The surface this binder covers is a largely nonpolar patch of helices and strands, fringed with charged side chains, on DNA-directed RNA polymerase subunit Rpo11 from Nitrososphaerota. The binder is an 81-residue helical miniprotein. All structures and binding effects here are computed, and only experiments could confirm them.

Target sequence: MNAEVISSEPKEISISVTETDIGVLYIIQHELLKASNVDFAGVIVKHPLTNECWMRINSSSKPLTEVKKSAESAIKMADEFKQLFSSKLG

Starting binder: SKKKFEKEVAEQIEKIEETAEEIIEQLPDDQKKVAKSDFEDLKKKAEKAVEKGADEEELEEALVLLYLFLAILFFALLNAN

Folding the sequences together gives this model.
Amino acid sequence: MNAEVISSEPKEISISVTETDIGVLYIIQHELLKASNVDFAGVIVKHPLTNECWMRINSSSKPLTEVKKSAESAIKMADEFKQLFSSKLG
Amino acid sequence: SKKKFEKEVAEQIEKIEETAEEIIEQLPDDQKKVAKSDFEDLKKKAEKAVEKGADEEELEEALVLLYLFLAILFFALLNAN
Repeated sequence: MNAEVISSEPKEISISVTETDIGVLYIIQHELLKASNVDFAGVIVKHPLTNECWMRINSSSKPLTEVKKSAESAIKMADEFKQLFSSKLG
Repeated sequence: SKKKFEKEVAEQIEKIEETAEEIIEQLPDDQKKVAKSDFEDLKKKAEKAVEKGADEEELEEALVLLYLFLAILFFALLNAN
């Protein structure tokens, strides 16, 4: 996975993510859209042949903070699923 | 102050690294080498930003990319199990 911030403005950022399961990016998008101060969150397939995706976030406050929160929420979700799976086996 | 924020970012980078290493070790062997290399590249960029005294926005960007990488690692581990 390669990730970099392509553009950053007070209320809008774009992040390039390559060589990553797009399903994970959609999970992050879903978490972002739960916040009332996120006006837009999208996953954009930039080049279908090159495996490059962009995430674009617009927020009435600070987009970087919302991405961090959404990543943390996604981490917690994955950890909870792992624990649920383990308890079913035990 | 800027010096205090840089210290907080450096501490968070170290905590993310500890967690990432723990997750990477649990990945299938065919994924470990690539995950280690990719994480190291991203971590080095963040550490370089701290070392050169980058502004608050650049430091936050570097840190957020590490959190995003960590989320991707967690889902990679979930999919492997």

Each mutant is built on, and compared with, the baseline, the best design so far. Substitutions are always in the binder, and target residues are identified as such.

In which direction does D38->M + F74->K push predicted binding? D38, in helix 2, hydrogen-bonds to the backbone of target M1, while F74, in helix 3, lies against target I75 and D79. The push is downward. K74 forms a salt bridge with target D79, but M38 only rests against target M1. The lost hydrogen bond may be the cost, though the substitutions are not tested separately.

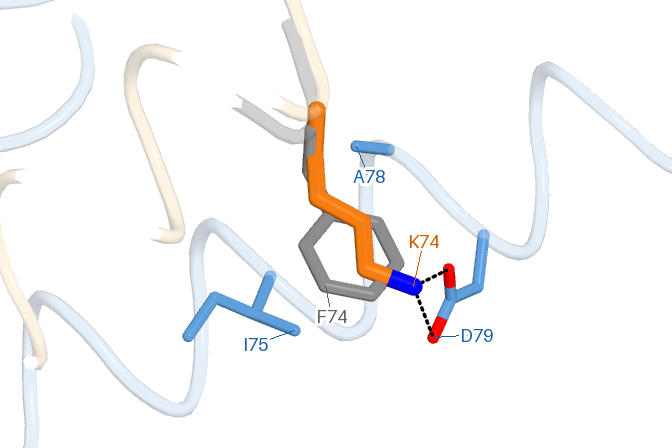
F74->K beside target I75, A78 and D79, with the old side chain gray, the new one orange and target residues blue. Only one of the repeated predictions is pictured each time, with dashes for its possible hydrogen bonds; only those that persist from model to model count as bonds in the text.

What is the expected binding outcome of I72->F? I72, in helix 3, touches target M1 and T20. Binding probably improves, and this mutant becomes the baseline. The ring keeps those neighbors and reaches target V24 and L25, suggesting that it fills nonpolar space isoleucine left empty.

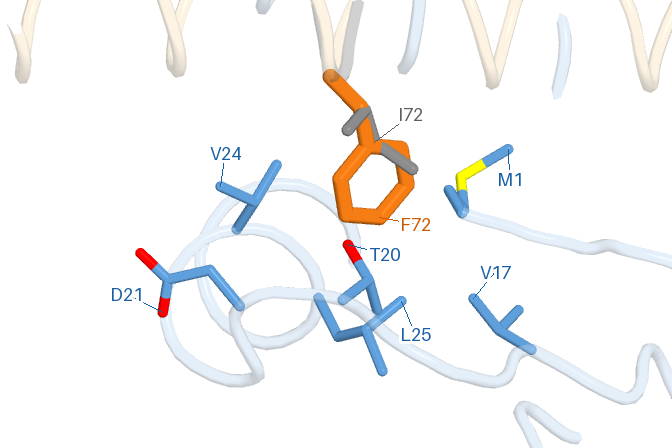
I72->F among target M1, T20, V24 and L25.

Which way does modelled affinity move with L68->I? L68, in helix 3, meets target I28. Affinity stays put, and so does the baseline. I68 contacts target M1 and V67 instead, apparently an even trade of hydrophobic partners.

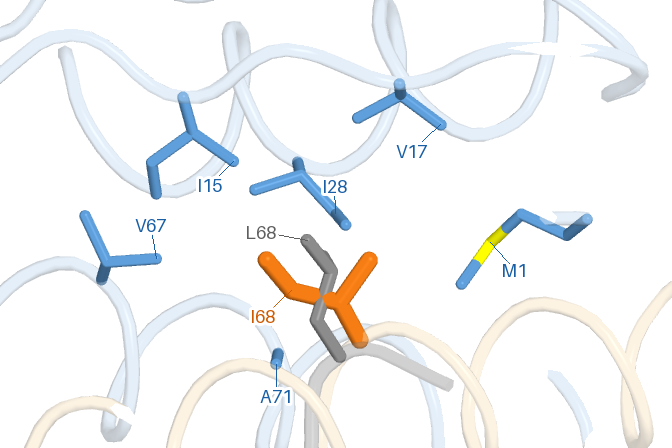
L68->I with target M1, I28 and V67.

Is L70->I + A71->E + F75->R predicted to favor or disfavor binding? In helix 3, L70 touches target I75, A71 starts out against target A71 and I75, and F75 nestles among target V24, I27, A74 and A78. It strongly disfavors binding. No reliable bound structure emerges. Burying charges among nonpolar side chains is the likely problem, since they must shed water with little compensation.

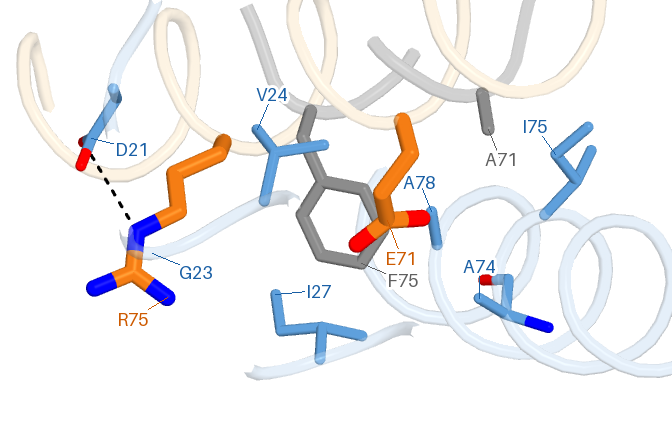
F75->R and A71->E near target V24, I27, A74 and I75.

What does K45->R + F74->K do to computed binding? K45, in helix 2, has no lasting target contact, and F74 lies on target I75 and D79. The pair strengthens binding and joins the baseline. R45 hydrogen-bonds to the backbone of target A3, while K74 stays against target I75 and forms a salt bridge with target D79. Either could help, and the earlier setback with K74 now looks more attributable to M38.

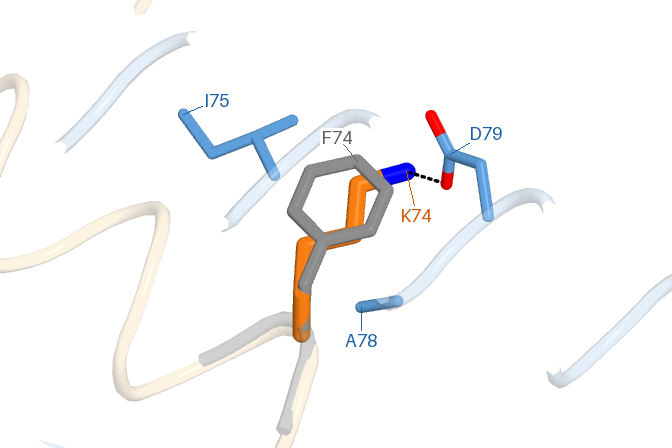
F74->K alongside target I75, A78 and D79.

Is V64->I + F72->V + F75->M a predicted upgrade? V64, in helix 3, contacts target L64, V67 and K68; F72 reaches target V17 and L25, among others; F75 spans the patch from target V24 to F81. No, it is a downgrade. I64 finds target I13 and P63, but V72 loses target V17 and L25, and M75 loses target M77, A78 and F81. Removing both rings plausibly leaves the interface underfilled.

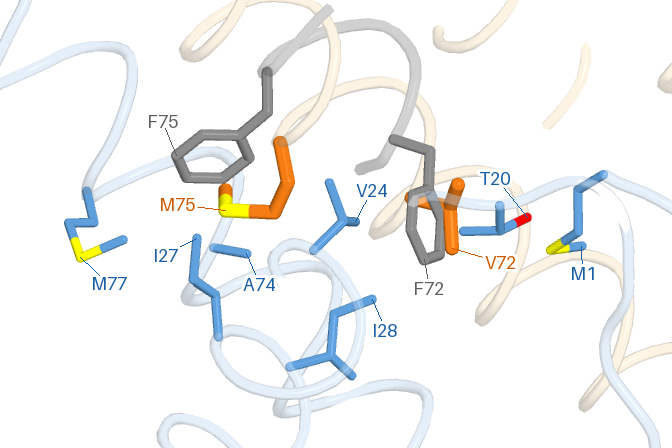
F72->V and F75->M with target M1, V24, I27 and A74.

In which direction does Q12->E push predicted binding? Q12, in helix 1, only grazes target K68. In neither direction, so the baseline stands. E12 gains a salt bridge with that lysine, but an exposed ion pair may offer little over contact with water.

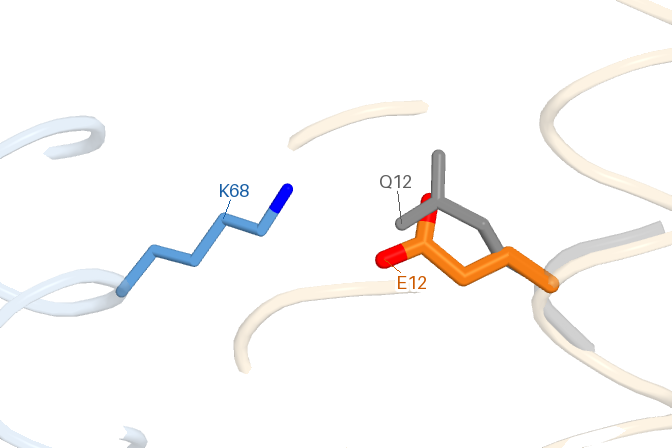
Q12->E next to target K68.

What binding outcome is expected of A71->L + F75->E? A71 brushes target A71, A74 and I75, and F75 occupies the adjoining hydrophobic patch. Binding is probably much diminished. L71 reaches target V24 and I28, while E75 retains only target V24 and I27. A carboxylate in these nonpolar surroundings is a likely culprit, though the bulkier leucine could also shift the helix.

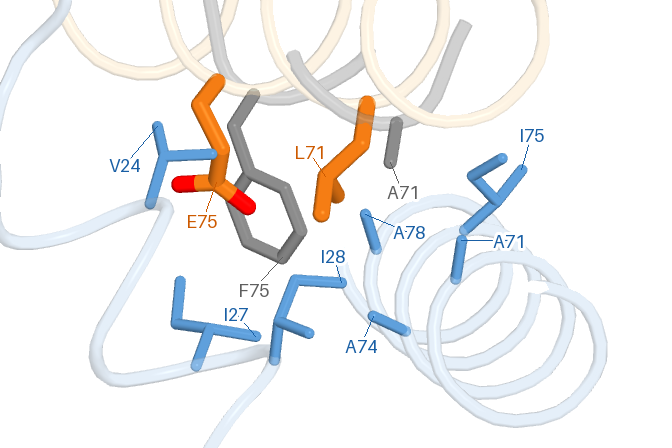
F75->E and A71->L amid target V24, I27, I28 and A74.

Which way does modelled affinity move with D38->E + L68->A? D38 hydrogen-bonds to the backbone of target M1, and L68 leans on target I28. It moves sharply downward, with no dependable placement on the target. Alanine may leave a cavity, and the longer glutamate may misplace the hydrogen bond.

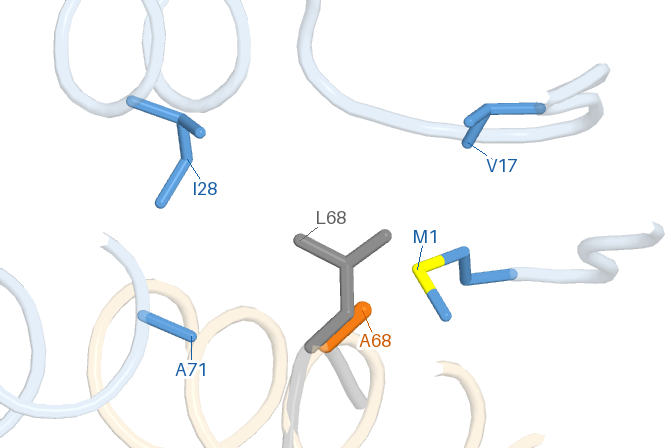
L68->A laid onto the earlier design's pose, with target M1, V17, I28 and A71.

Is I23->T + K48->E predicted to favor or disfavor binding? Neither I23, in helix 1, nor K48, in helix 2, regularly touches the target. It favors binding, and both substitutions are kept. The new residues also stay off the target. Elsewhere, Q12 and Q26 gain hydrogen bonds to target K68 and K82, while R45 loses its bond to target A3. Any effect seems indirect, and the contacts do not settle its cause.

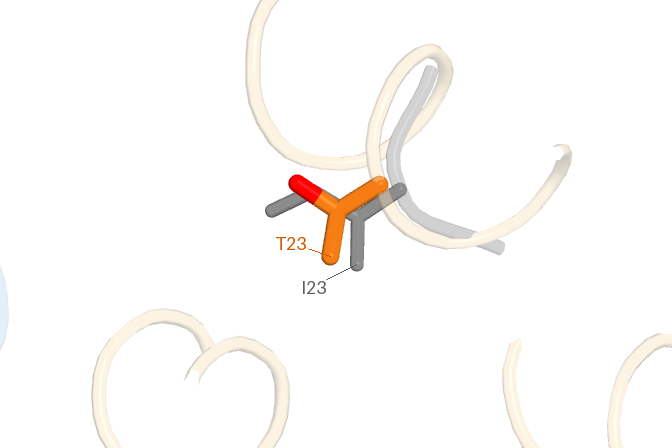
I23->T, with no target residue close enough to draw.

What does L68->I + L70->Q + L77->A do to computed binding? Along helix 3, L68 now touches target I15, I28 and V67, L70 touches target I75, and L77 touches target K82. Binding holds steady, leaving the baseline unchanged. I68 keeps target I15 and V67, Q70 still meets target I75, and A77 falls out of contact. The leucines at 70 and 77 appear dispensable.

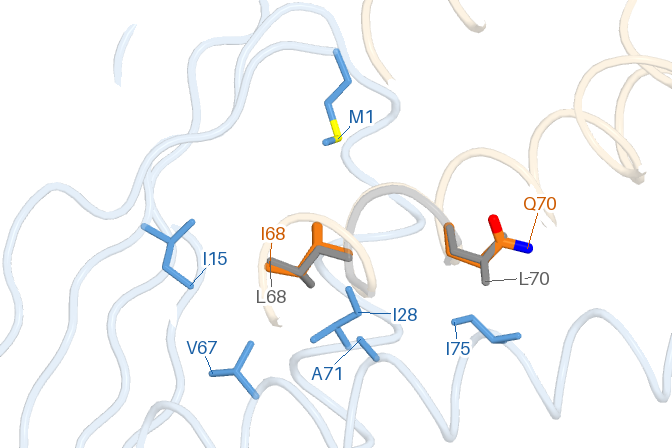
L68->I and L70->Q near target I15, V67 and I75.

Is L65->E + L68->S a predicted upgrade? L65, in helix 3, covers target strand residues A3, E4 and V5, and L68 sits among target I15, I28 and V67. No, it is a severe downgrade, and the complex cannot be modelled with confidence. Both substitutions remove hydrophobic bulk, and E65 may also be repelled by target E4.

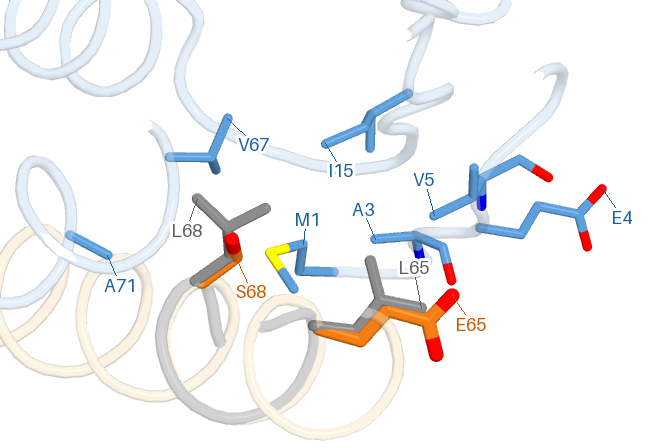
L68->S and L65->E laid onto the earlier design's pose, with target A3, E4, V5, I15 and V67.

In which direction does E61->L + L65->Q push predicted binding? E61, in helix 3, rests on target V5 and L64 and hydrogen-bonds to target S8; L65 covers the same strand. The push is downward. L61 keeps the nonpolar contacts but cannot make the hydrogen bond, and Q65 merely skims target E4 and V5. A looser hold on this strand is the likely explanation.

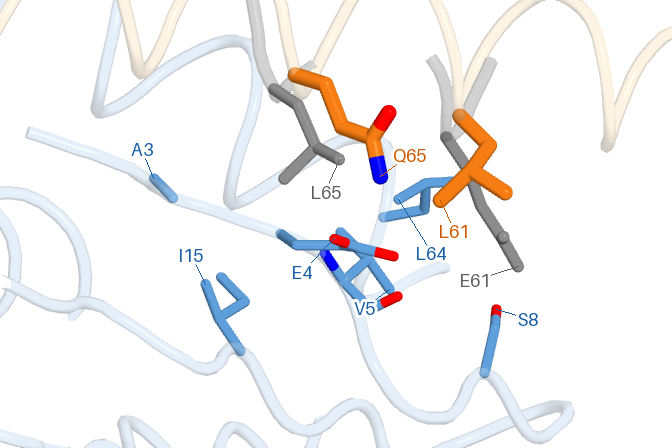
L65->Q and E61->L beside target E4, V5, S8 and L64.

What is the expected binding outcome of D38->M + L78->F? D38 bonds to the backbone of target M1, and L78, late in helix 3, fits against target A78, F81 and K82. Binding probably falls a long way. M38 again forfeits the hydrogen bond. F78 meets target F81 and F85 but leaves target A78 and K82, and neighboring binder residues lose contacts too, hinting that the ring displaces this end of the helix.

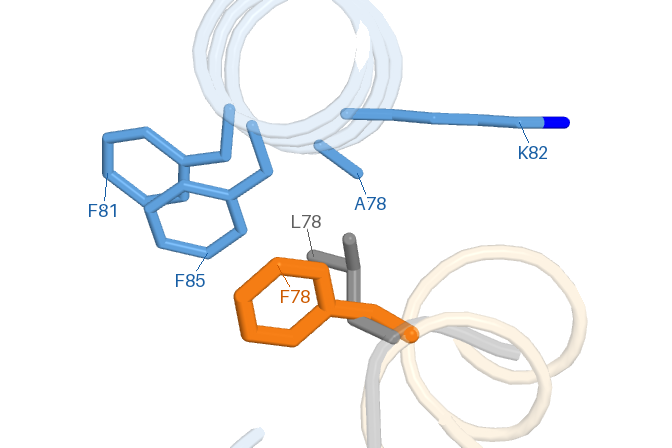
L78->F with target A78, F81, K82 and F85.

Which way does modelled affinity move with L59->I + A62->K + L68->I? L59 and A62, in helix 3, make no sustained target contact, while L68 touches target I15, I28 and V67. It moves upward, and all three enter the baseline. I68 meets target M1 and V67, and R45 regains its bond to target A3. Since L68->I alone was neutral earlier, I59 or K62 may help indirectly, but neither touches the target and the gain remains unexplained.

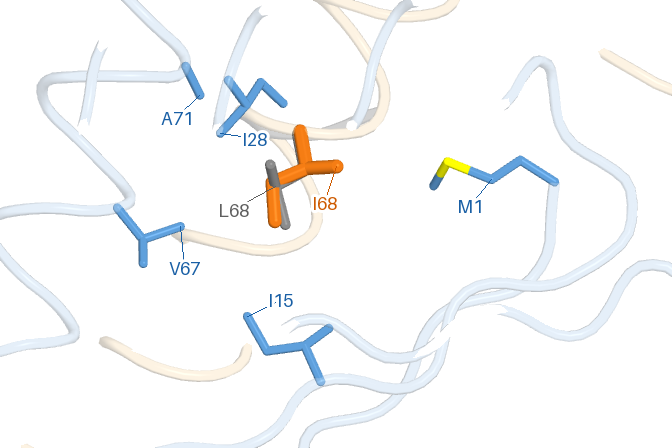
L68->I among target M1, I15, I28 and V67.

Is E61->I + K74->I predicted to favor or disfavor binding? E61 hydrogen-bonds to target S8, and K74 forms a salt bridge with target D79. It heavily disfavors binding. I61 still touches target V5 and L64, and I74 touches only target A78. Both polar links are gone, which suggests that these spots want more than hydrophobic contact.

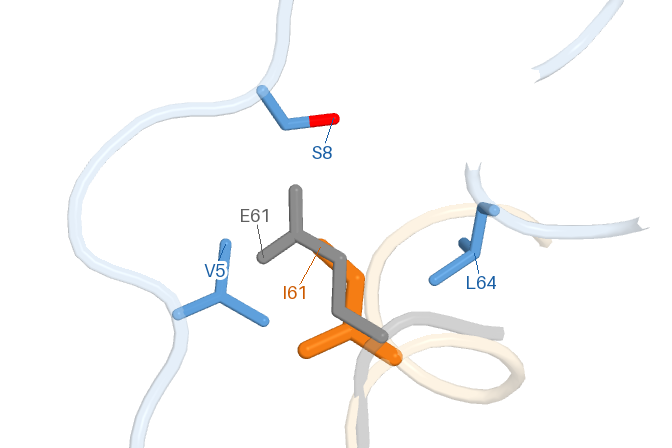
E61->I near target V5, S8 and L64.

What does E57->V + E60->Q do to computed binding? Early in helix 3, E57 hydrogen-bonds to target S8 and E60 lies against target L64. Nothing notable happens, and the baseline stays. V57 and Q60 make only glancing contact, so this edge seems forgiving, perhaps because E61 remains to partner target S8.

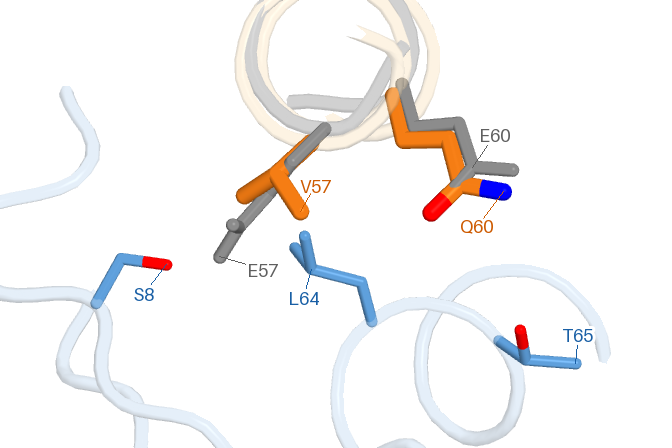
E57->V and E60->Q by target S8, L64 and T65.

Is L42->F + F75->Q a predicted upgrade? L42, in helix 2, brushes target M1 and A3, while F75 contacts target V24, I27, A74, M77 and A78. No, it is more of a sidegrade and is not kept. Q75 retains only target V24, but F42 settles against target N2 and A3, and R45 gains a salt bridge with target E4. Gains may offset losses, and neutral glutamine may be easier to accommodate than a charge.

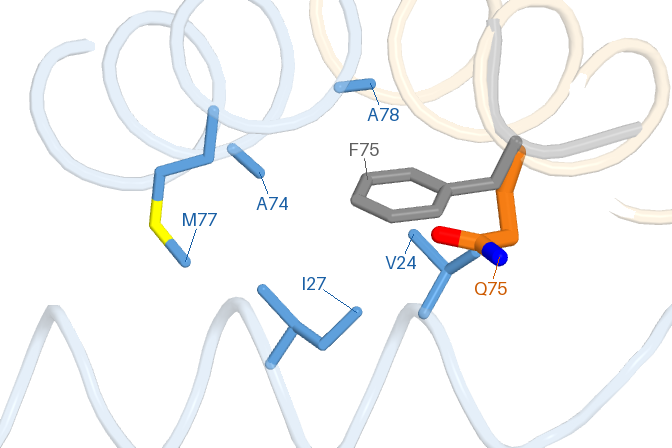
F75->Q facing target V24, I27, A74, M77 and A78.

In which direction does D38->L + F72->V push predicted binding? D38 bonds to the backbone of target M1, and F72 contacts target M1, V17, V24 and L25. The push is steeply downward. L38 touches target M1 without a hydrogen bond, and V72 no longer reaches target V17 or L25. Both losses probably matter.

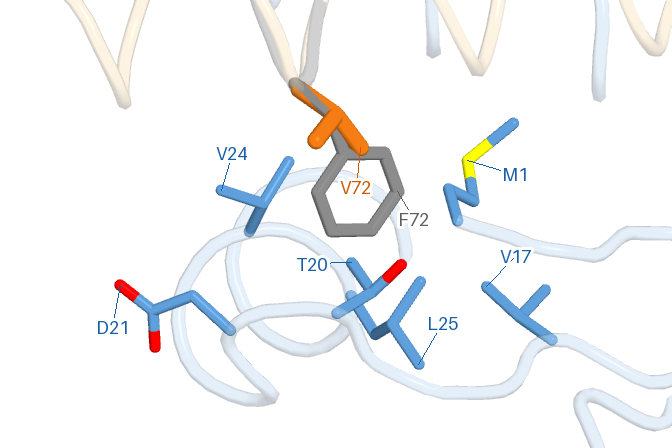
F72->V with target M1, V17, V24 and L25.

The best design overall carries I23->T + K45->R + K48->E + L59->I + A62->K + L68->I + I72->F + F74->K. It is predicted to bind far better than the starting binder, with a confidently modelled interface.

Final binder: SKKKFEKEVAEQIEKIEETAEETIEQLPDDQKKVAKSDFEDLKKRAEEAVEKGADEEEIEEKLVLLYIFLAFLKFALLNAN

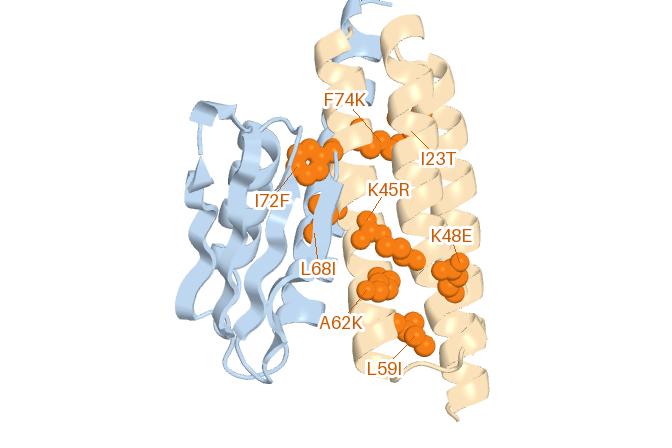
The whole final complex, with the target pale blue, the binder pale orange and side chains that differ from the start as orange spheres.

The predictions favor a binder whose third helix lays hydrophobic side chains across the target. The clearest preference is phenylalanine at 72, against target M1, V17, V24 and L25. Leucine suits 65, over the target's first strand, and 78, beside target F81, while 68 takes leucine or isoleucine. Phenylalanine at 75 covers the patch around target V24 and I27, although glutamine is tolerated alongside F42.

Around this core, the predictions favor polar partners: D38 and R45 for the backbone of target M1 and A3, E61 for target S8, and K74 for target D79. Binder positions 12, 57, 60, 70 and 77 look more permissive. They argue against charges at 71 or 75, polar residues at 65, small ones at 68 or 72, a ring at 78, and replacing D38 or E61, though these warnings come from combined substitutions whose individual effects remain uncertain.